User: Which surface of the UPF0122 protein HEPPS_02230, from Candidatus Hepatoplasma crinochetorum, does this nanobody cover?

Target: MNIKKINKLSKLTKYFDLYKLLLTEKQQQLFELYYFKDYSLTEIASFHNVSRTSVYDILKTAERNLVDLENKLKLNEINEELIKLIDKIEDKKLRDDFFNLLKKY

Starting nanobody: QVQLVESGGGSVQAGGSLRLSCAASGSTFSIYLMGWFRQAPGKEREGVAALIVKYGITYYADSVKGRFTVSLDNAKNTVYLQMNSLKPEDTALYYCAAVYESSFDDNNGDGVNYWGQGTQVTVSA

In silico complex, binder last:
């Protein structure tokens, strides 16, 4: 496992948290099983009585859709920039209020 | 500004166990992923285990699956690496790592935002 793989994992799960409702129900289910529940492609295929290749294709489409959504909507990028600005606020209560607001969404 | 402090390293006989701890302090609210890396002399640093803080999702290198367990104590902002059935090839300097936020997906080399200083694990035959 290397830094590139960890970055991909972190990126895709952040995007899923932001955009999952814009994916098909099947894409959401398989993404959750693979990335959040750590099931193998073979296990997921068995659960759904489909081929391993079909599961892989659905997951790759979901990954592409998430990347495309962030490329167009930039919600993750905006959140990261907001965190940087909020961190500069000297008033601890105001800073905490902004972090709590951002965490809500 | 996150600071990571590892502890729990030491020497142990093959087949033994150790538990590493990594305490996070500072602006830990934004930590998304924490992980453990290791580097043996003359080798590249390699990922060992990782945990996504929000979901508790864990990942392991194939060489440690079934032997190592990563876990998180949210109340203490501390991630653990339980290492069982240790082998001489597990001998390395073990680093805690945190992934905080990424502004862009254009720098594959800078995925880790914060590193600990490392704790030595030595496994003798």
């Amino acid at each position: 496992m290397n830094i590139k793989k960890i970055n991909k994992l972190s990126k895709l799960t952040k995007y899923f948290d932001l955009y999952k409702l814009l994916l098909t129900e099947k894409q959401q289910q398989l993404f959750e099983l693979y990335y959040f529940k750590d099931y193998s492609l073979t296990e997921i295929a068995s659960f759904h009585n489909v081929s391993r290749t079909s599961v892989y294709d659905i997951l790759k489409t979901a990954e592409r859709n998430l990347v495309d959504l962030e490329n167009k909507l930039k919600l993750n990028e905006i959140n990261e920039e907001l965190i940087k600005l909020i961190d500069k606020i000297e008033d601890k209560k105001l800073r905490d209020d902004f972090f709590n607001l951002l965490k809500k969404y | 500004q996150v600071q990571l402090v590892e502890s729990g390293g030491g020497s142990v006989q093959a087949g033994g166990s150790l538990r590493l701890s990594c305490a996070a302090s500072g602006s830990t609210f934004s930590i998304y992923l924490m992980g453990w890396f290791r580097q043996a002399p003359g080798k590249e640093r390699e990922g060992v285990a990782a945990l996504i803080v929000k979901y508790g999702i864990t990942y392991y290198a194939d060489s440690v699956k079934g032997r190592f367990t990563v876990s998180l104590d949210n109340a203490k902002n501390t991630v653990y690496l339980q290492m069982n059935s240790l082998k001489p090839e597990d001998t390395a300097l073990y680093y805690c790592a945190a992934v905080y936020e990424s502004s862009f997906d254009d720098n594959n080399g800078d995925g880790v935002n914060y590193w600990g200083q490392g704790t030595q694990v030595t496994v003798s035959a």

Advisor: It covers a mostly helical surface. One part includes the target's nonpolar Ile3, Ile6, Leu9 and Phe36 and its polar Ser10, Thr13, Lys14 and Asp17. Another includes target Glu80, Phe99 and Lys103. All structures and binding outcomes here are computed predictions, not laboratory measurements. Numbering runs sequentially along each chain and follows no antibody scheme.

User: The binder's Ser27, in CDR1, only grazes target Asp87. Does the Ser27Met candidate gain or lose affinity compared with the start?

Advisor: Neither; predicted affinity is conserved, so the start remains the running best. Methionine rests against Asp87, but a nonpolar side chain probably gains little from a carboxylate.

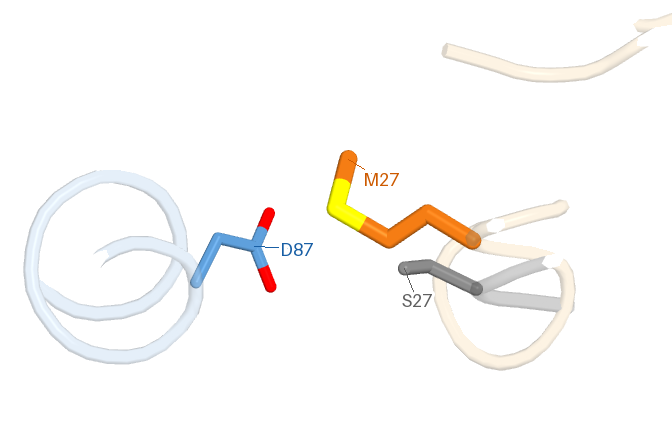
Ser27Met beside target Asp87, with the old side chain gray, the new one orange and the target blue. These views use one predicted model apiece and draw its polar contacts as dashes; some don't hold up in repeat predictions, and the text doesn't count them.

User: In CDR3, the backbone of Ser102 hydrogen-bonds to target Glu80. Evaluate the effect of Ser102Trp on affinity.

Advisor: Predicted affinity decreases, and the mutation is dropped. The candidate cannot be placed reliably on the target, so no contacts explain the loss. The bulky indole may be hard to accommodate.

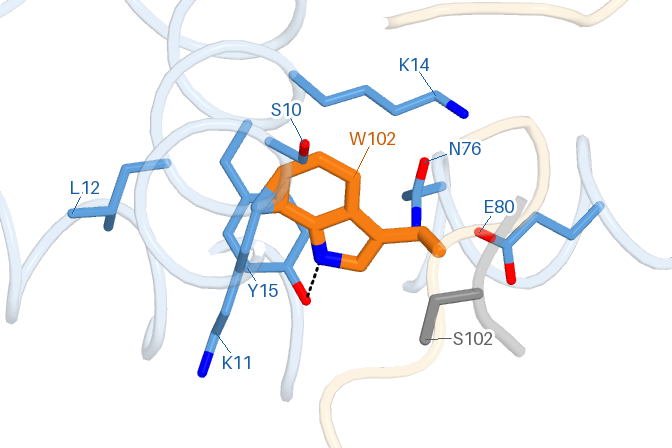
Ser102Trp with target residues including Lys11, Lys14, Tyr15 and Glu80.

User: Ser102Tyr replaces that same serine next to target Glu80. Keep or toss, binding-wise?

Advisor: Keep; predicted binding improves, making this the running best. Tyrosine lies against target Glu80, Ile83 and Lys84 and hydrogen-bonds to Asp87, which also gains a bond from binder Ser30. A single ring with a polar tip seems to fit where tryptophan does not.

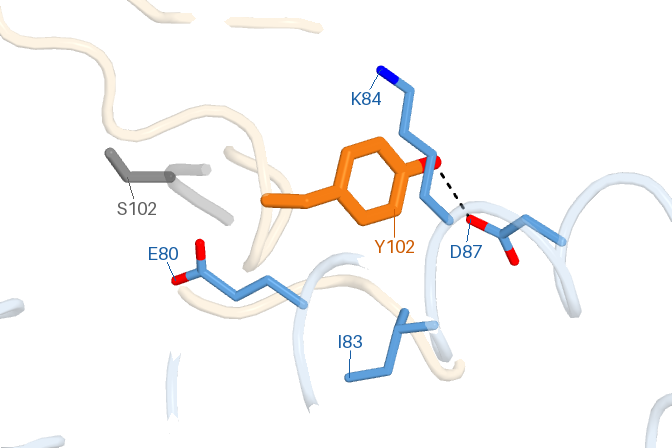
Ser102Tyr with target Glu80, Ile83, Lys84 and Asp87.

User: Leu33 in CDR1 lightly brushes target Ile6. Would Leu33Phe bind better or worse than the running best?

Advisor: Far worse, by prediction, so leucine stays. No dependable bound arrangement emerges. Despite leucine's light contact, the space may be too tight for a rigid aromatic ring.

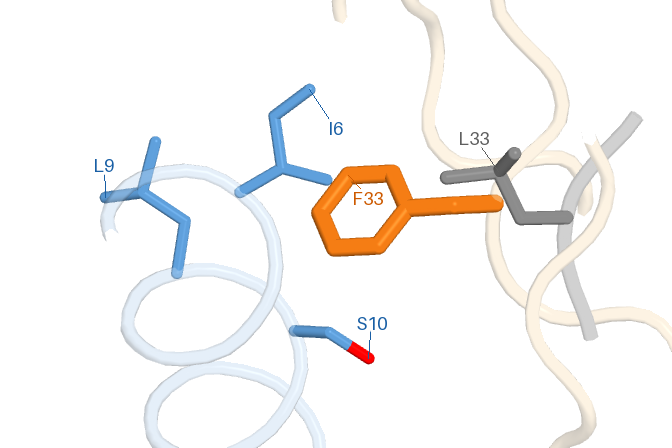
Leu33Phe with target Ile6, Leu9 and Ser10.

User: Glu101 in CDR3 bonds to target Lys14 through its backbone. Explain whether Glu101Gly gains or loses affinity.

Advisor: It gains predicted affinity and becomes the running best, with Tyr102 carried along. Glycine hardly meets target Lys14 and Glu80, but the nanobody shifts. Binder Gln1 now bonds to target Asp87, and binder Ser27 meets target Phe99. Tyr102 leaves target Glu80 and Ile83 for the helix bearing Lys14. Glycine's flexibility may allow this, and removing a negative charge near Glu80 could also help.

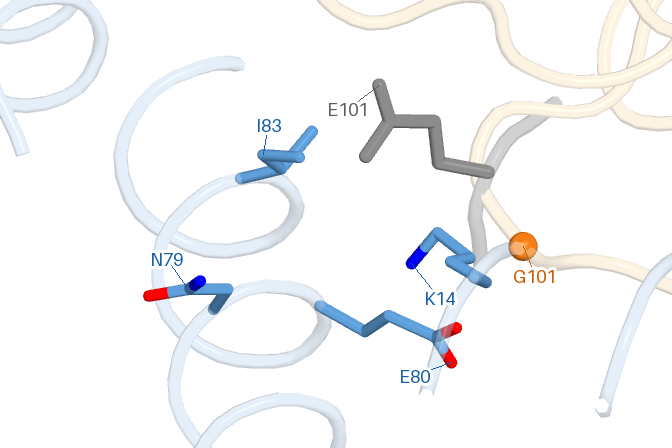
Glu101Gly with target Lys14, Asn79, Glu80 and Ile83.

User: Tyr32 in CDR1 lies against target Ser10 and Lys14, hydrogen-bonding to Thr13 and the Lys14 backbone. What does Tyr32Asp do to affinity?

Advisor: Predicted affinity decreases sharply, so tyrosine stays. Aspartate forms a salt bridge with Lys14 but gives up the Ser10 contact and tyrosine's hydrogen bonds. The charge pair apparently cannot replace a ring that both covers the helix and bonds to it.

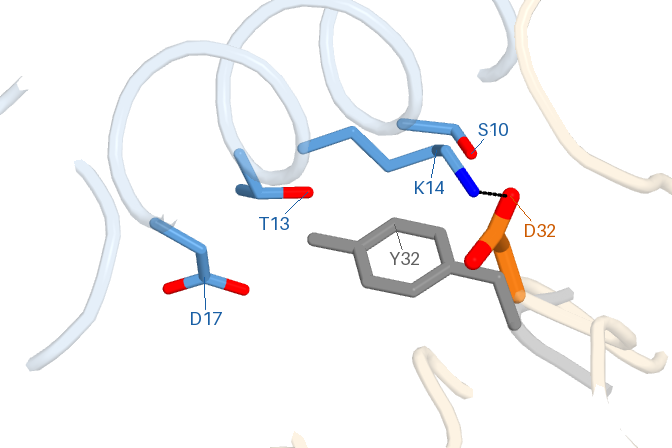
Tyr32Asp with target Ser10, Thr13, Lys14 and Asp17.

User: Binder Tyr102 now sits against target Ser10, Lys11, Lys14 and Tyr15, its backbone bonded to Ser10. The reversion Tyr102Ser: keep or toss?

Advisor: Toss; modelled binding worsens. Serine loses those contacts and only skims target Glu80. This suggests that the ring still contributes in its new location, with Gly101 present.

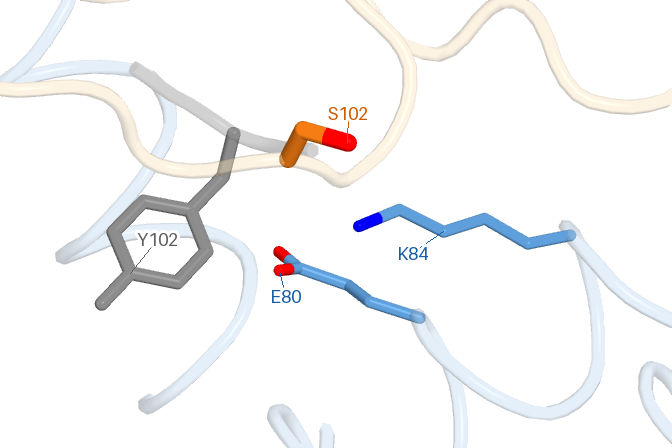
Tyr102Ser with target Glu80 and Lys84, the old binder laid onto the new pose.

User: Binder Leu33 contacts target Ile6, while Tyr102 covers the patch around target Lys11 and Lys14. Would Leu33Asn with Tyr102Asn bind better or worse?

Advisor: Much worse than the running best in the prediction, and neither is kept. The placement is too uncertain to read contacts from. Both mutations trade packing surface for a small polar amide, a plausible cost, but their effects cannot be separated.

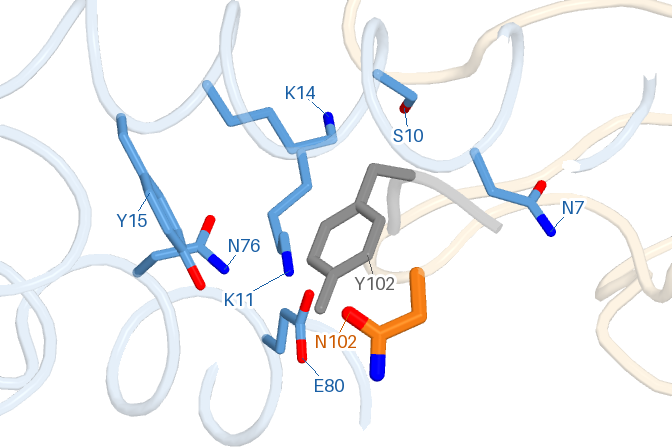
Tyr102Asn with target residues including Ser10, Lys11, Lys14 and Tyr15.

User: Binder Ser27 touches target Phe99. Phe104 in CDR3 touches target Met1 and Ile3, with a backbone bond to Asn7. Does Ser27Arg plus Phe104Leu gain or lose affinity?

Advisor: It loses predicted affinity, and both are dropped. The nanobody shifts, and arginine forms a salt bridge with target Asp87 while approaching the positive target Arg95. Leucine keeps the Asn7 bond but rests on target Ile6. Charge repulsion, the missing ring or the shift could each be responsible.

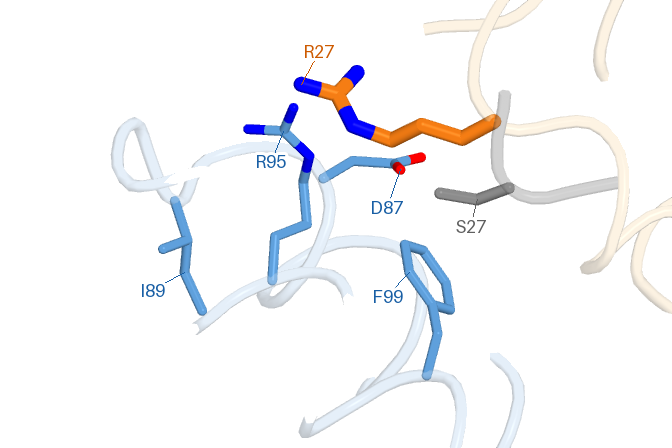
Ser27Arg with target Asp87, Ile89, Arg95 and Phe99.

User: Lys54 in CDR2 forms a salt bridge with target Asp17, and Asn107 in CDR3 leans on target Ile3. Evaluate Lys54His together with Asn107Ile.

Advisor: Computed affinity falls steeply, so the running best stands. Histidine scarcely reaches Asp17, and isoleucine finds no lasting target contact. Histidine is shorter than lysine and mostly uncharged, so the lost salt bridge is a likely cost, though this pair does not isolate it.

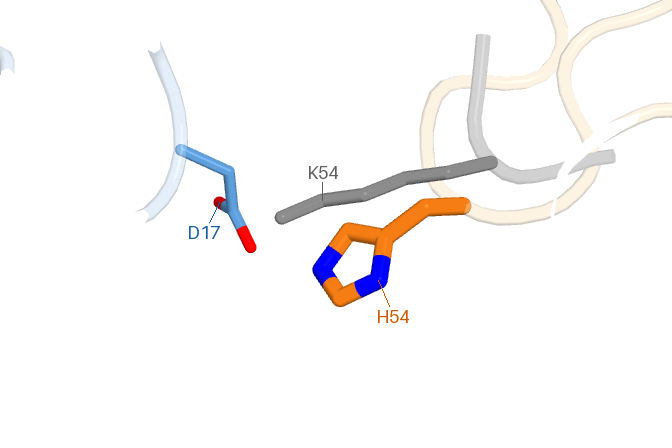
Lys54His beside target Asp17.

User: Binder Gly101 grazes target Lys14 and Glu80, while Phe104 meets target Met1, Ile3 and Asn7. Gly101Leu with Phe104Leu: keep or toss?

Advisor: Toss; binding is predicted to worsen. Leu101 contacts target Ile83 and bonds to Lys14 through its backbone, but the nanobody moves, leaving Leu104 with only a faint touch on target Lys84. The loop may need glycine's freedom, phenylalanine's ring or both. Phe104Leu again has a partner mutation, so its own effect is unclear.

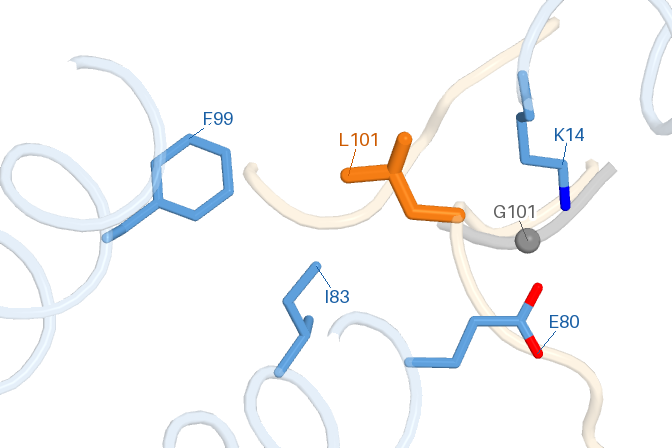
Gly101Leu with target Lys14, Glu80, Ile83 and Phe99.

User: Tyr100 in CDR3 rests on target Ile83 and Lys84. Would Tyr100Phe bind better or worse?

Advisor: Worse, as modelled, so tyrosine is retained. Phenylalanine holds no consistent target contact, and binder Ile52 also loses its contact with target Leu9. Only a hydroxyl is removed, which suggests that it helps position the ring or the loop, although the contacts do not show how.

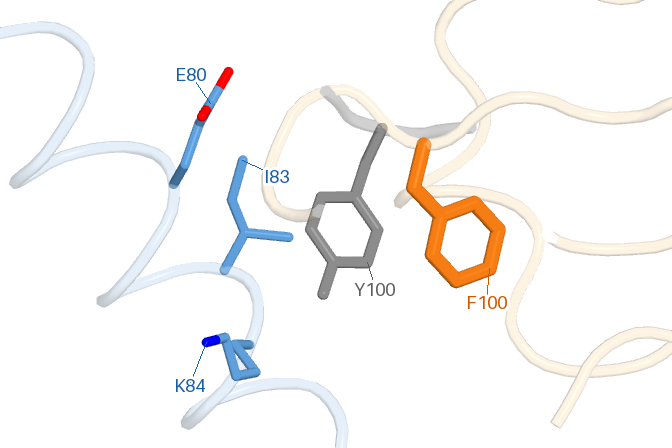
Tyr100Phe with target Glu80, Ile83 and Lys84.

User: In CDR1, Phe29 lies against target Phe99, Leu102 and Lys103, and Ser30 touches target Ile83. Explain whether Phe29Ser with Ser30Val gains or loses affinity.

Advisor: It gains a great deal of predicted affinity and becomes the running best, retaining Gly101 and Tyr102. Ser29 touches only Lys103, while Val30 spans Ile83 and Phe99, a nonpolar patch that should suit valine. Farther away, the binder's framework Tyr60 gains backbone-to-backbone hydrogen bonds with target Met1 and Ile3. Redistributing bulk in CDR1 may seat the nanobody better, but neither mutation can take the credit alone.

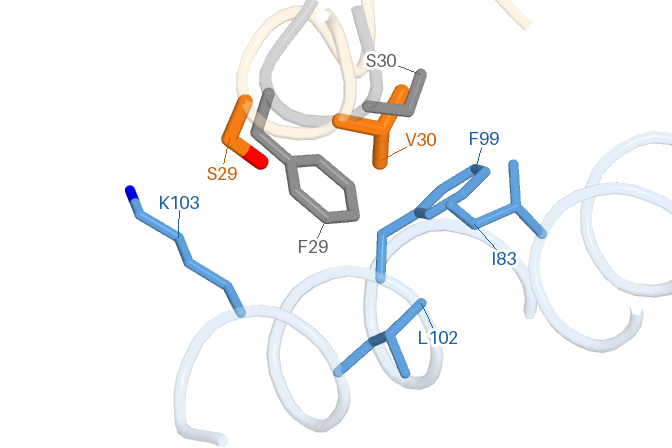
Phe29Ser and Ser30Val with target Ile83, Phe99, Leu102 and Lys103.

User: With binder Ser29 against target Lys103, how does Ser29Glu affect affinity?

Advisor: There is no discernible effect on predicted affinity, and serine stays. Glutamate touches Lys103 without forming a salt bridge, perhaps because water satisfies both charges.

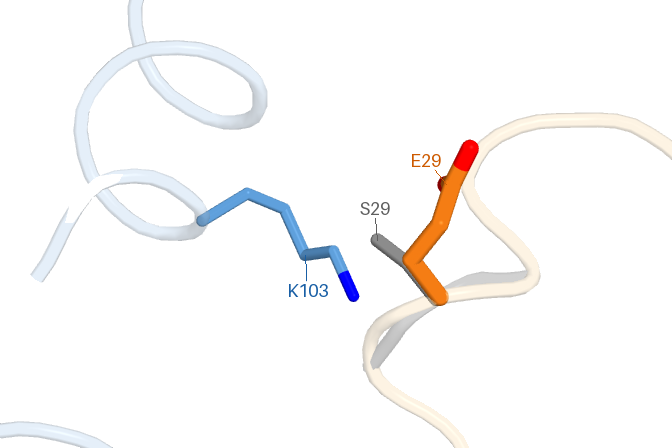
Ser29Glu beside target Lys103.

User: Ala50 in CDR2 makes glancing contact with target Ile3 and Ile6. Ala50Val: keep or toss?

Advisor: Toss; computed binding worsens. Valine only brushes Ile6, while binder Leu33, Ile57 and Tyr59 lose contact with target Ile6, Phe36 and Met1, respectively. The branched side chain may disturb its neighbors without adding useful packing.

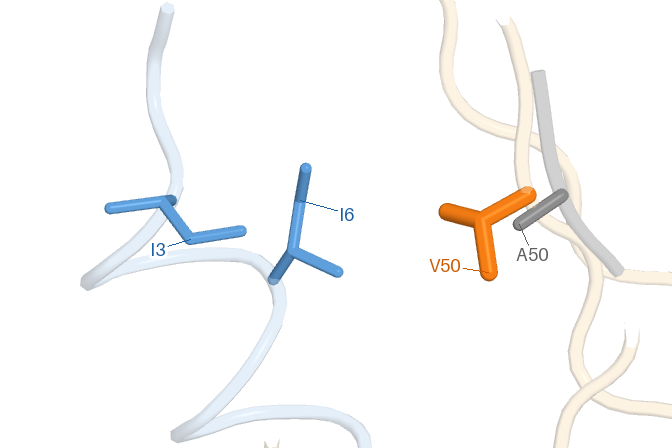
Ala50Val with target Ile3 and Ile6.

User: Back at binder Ser29, which touches target Lys103, would Ser29Arg bind better or worse?

Advisor: Neither; it is expected to bind about the same, so the running best is unchanged. Arg29 bonds to Lys103 through its backbone, which needs no particular side chain. With serine, glutamate and arginine faring alike, charge seems to matter little here.

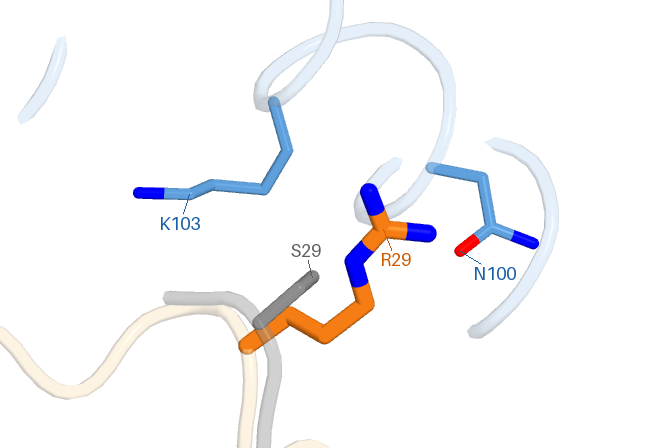
Ser29Arg with target Asn100 and Lys103.

User: Tyr114 in CDR3 touches and hydrogen-bonds to target Asp87. Does Tyr114Arg gain or lose affinity?

Advisor: Neither; modelled affinity is conserved, and tyrosine stays. Arginine forms a salt bridge with Asp87, apparently exchanging one polar interaction for another of similar worth.

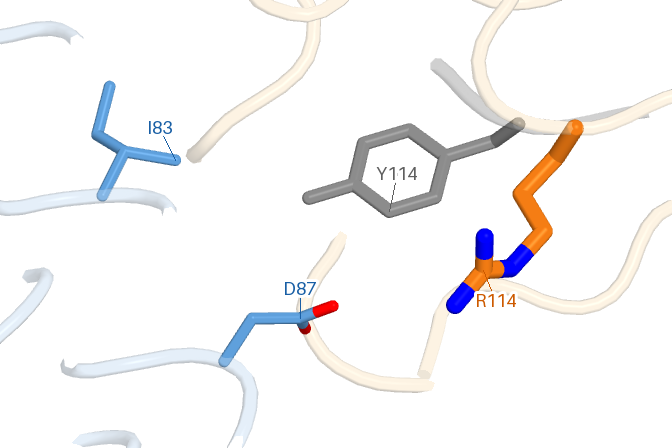
Tyr114Arg with target Ile83 and Asp87.

User: Binder Leu33 now nestles against target Ile6 and Ser10. Evaluate the effect of Leu33Tyr.

Advisor: Predicted affinity decreases greatly, and leucine is kept. The candidate has no trustworthy bound structure. As with phenylalanine at this position, the ring is probably too large or the wrong shape.

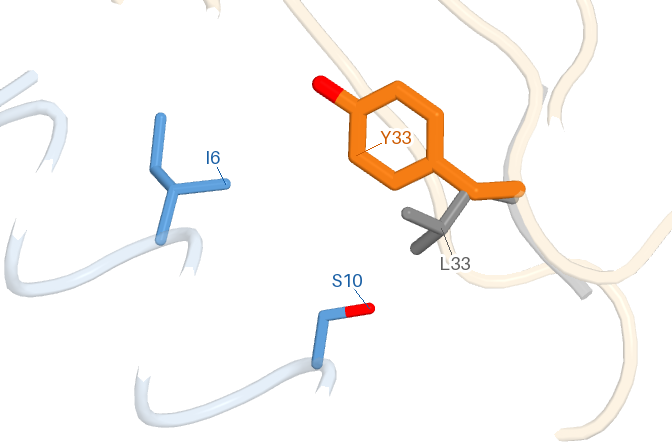
Leu33Tyr with target Ile6 and Ser10.

User: Binder Tyr32 still covers target Ser10 and Lys14 and bonds to Thr13 and the Lys14 backbone. Tyr32Lys: keep or toss?

Advisor: Toss; predicted binding is far worse. Where this candidate sits is uncertain. Since aspartate also fares badly, losing tyrosine's ring and hydroxyl is a likelier cause than the sign of the charge.

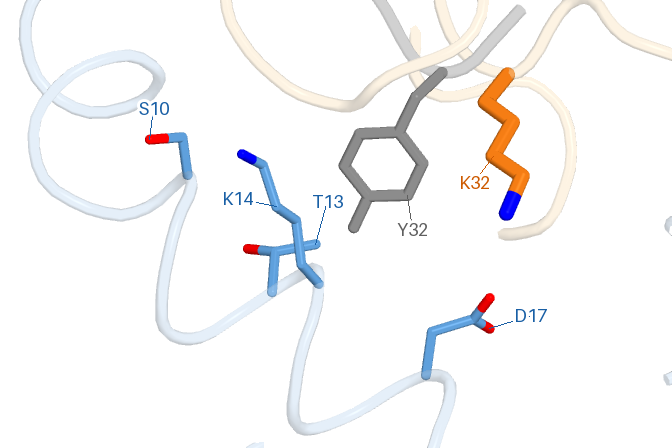
Tyr32Lys with target Ser10, Thr13, Lys14 and Asp17.

User: Which design is best overall?

Advisor: The one carrying Phe29Ser, Ser30Val, Glu101Gly and Ser102Tyr. It is predicted to bind far better than the start, and its interface is modelled with confidence.

Final nanobody: QVQLVESGGGSVQAGGSLRLSCAASGSTSVIYLMGWFRQAPGKEREGVAALIVKYGITYYADSVKGRFTVSLDNAKNTVYLQMNSLKPEDTALYYCAAVYGYSFDDNNGDGVNYWGQGTQVTVSA

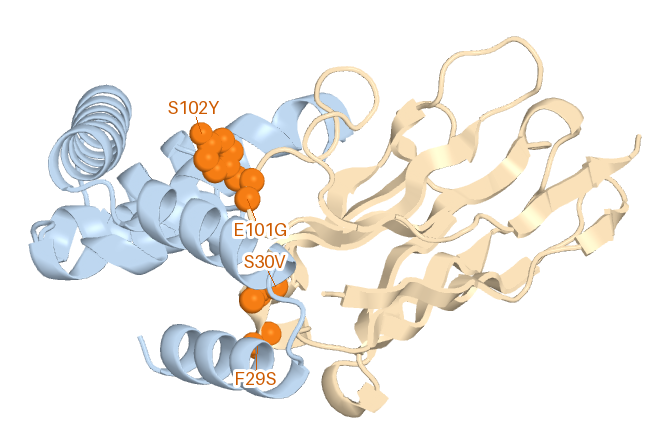
The final complex, with the target pale blue, the binder pale orange and the side chains that differ from the start as orange spheres.

User: What does this target want from a binder?

Advisor: The predictions favor a close fit along the target's N-terminal helix. That means tyrosine at binder position 32, bonding to target Thr13 and Lys14, and a medium aliphatic side chain, leucine, at 33 against target Ile6 and Ser10. In CDR3 they favor tyrosine at 100, near target Glu80 and Ile83, a flexible glycine at 101, and tyrosine at 102, against target Lys11, Lys14 and Tyr15.

Paired mutations give less direct support for Lys54 opposite target Asp17, Phe104 on target Ile3 and Ile6, and Val30 on target Ile83 and Phe99 alongside a polar residue at binder position 29. That position accepts either charge, and binder position 114 can meet target Asp87 with tyrosine or arginine. Binder Tyr55 and Ile57 cover target Phe36, and binder Tyr59 and Tyr60 hold the target's N-terminus, though no mutation tests them.

The predictions disfavor aromatic rings at binder position 33, either charge at 32, valine in place of the small Ala50, loss of the hydroxyl at 100, and tryptophan or serine at 102. They also favor preserving existing packing and hydrogen bonds over adding charge pairs, since no candidate with a new salt bridge improves predicted binding.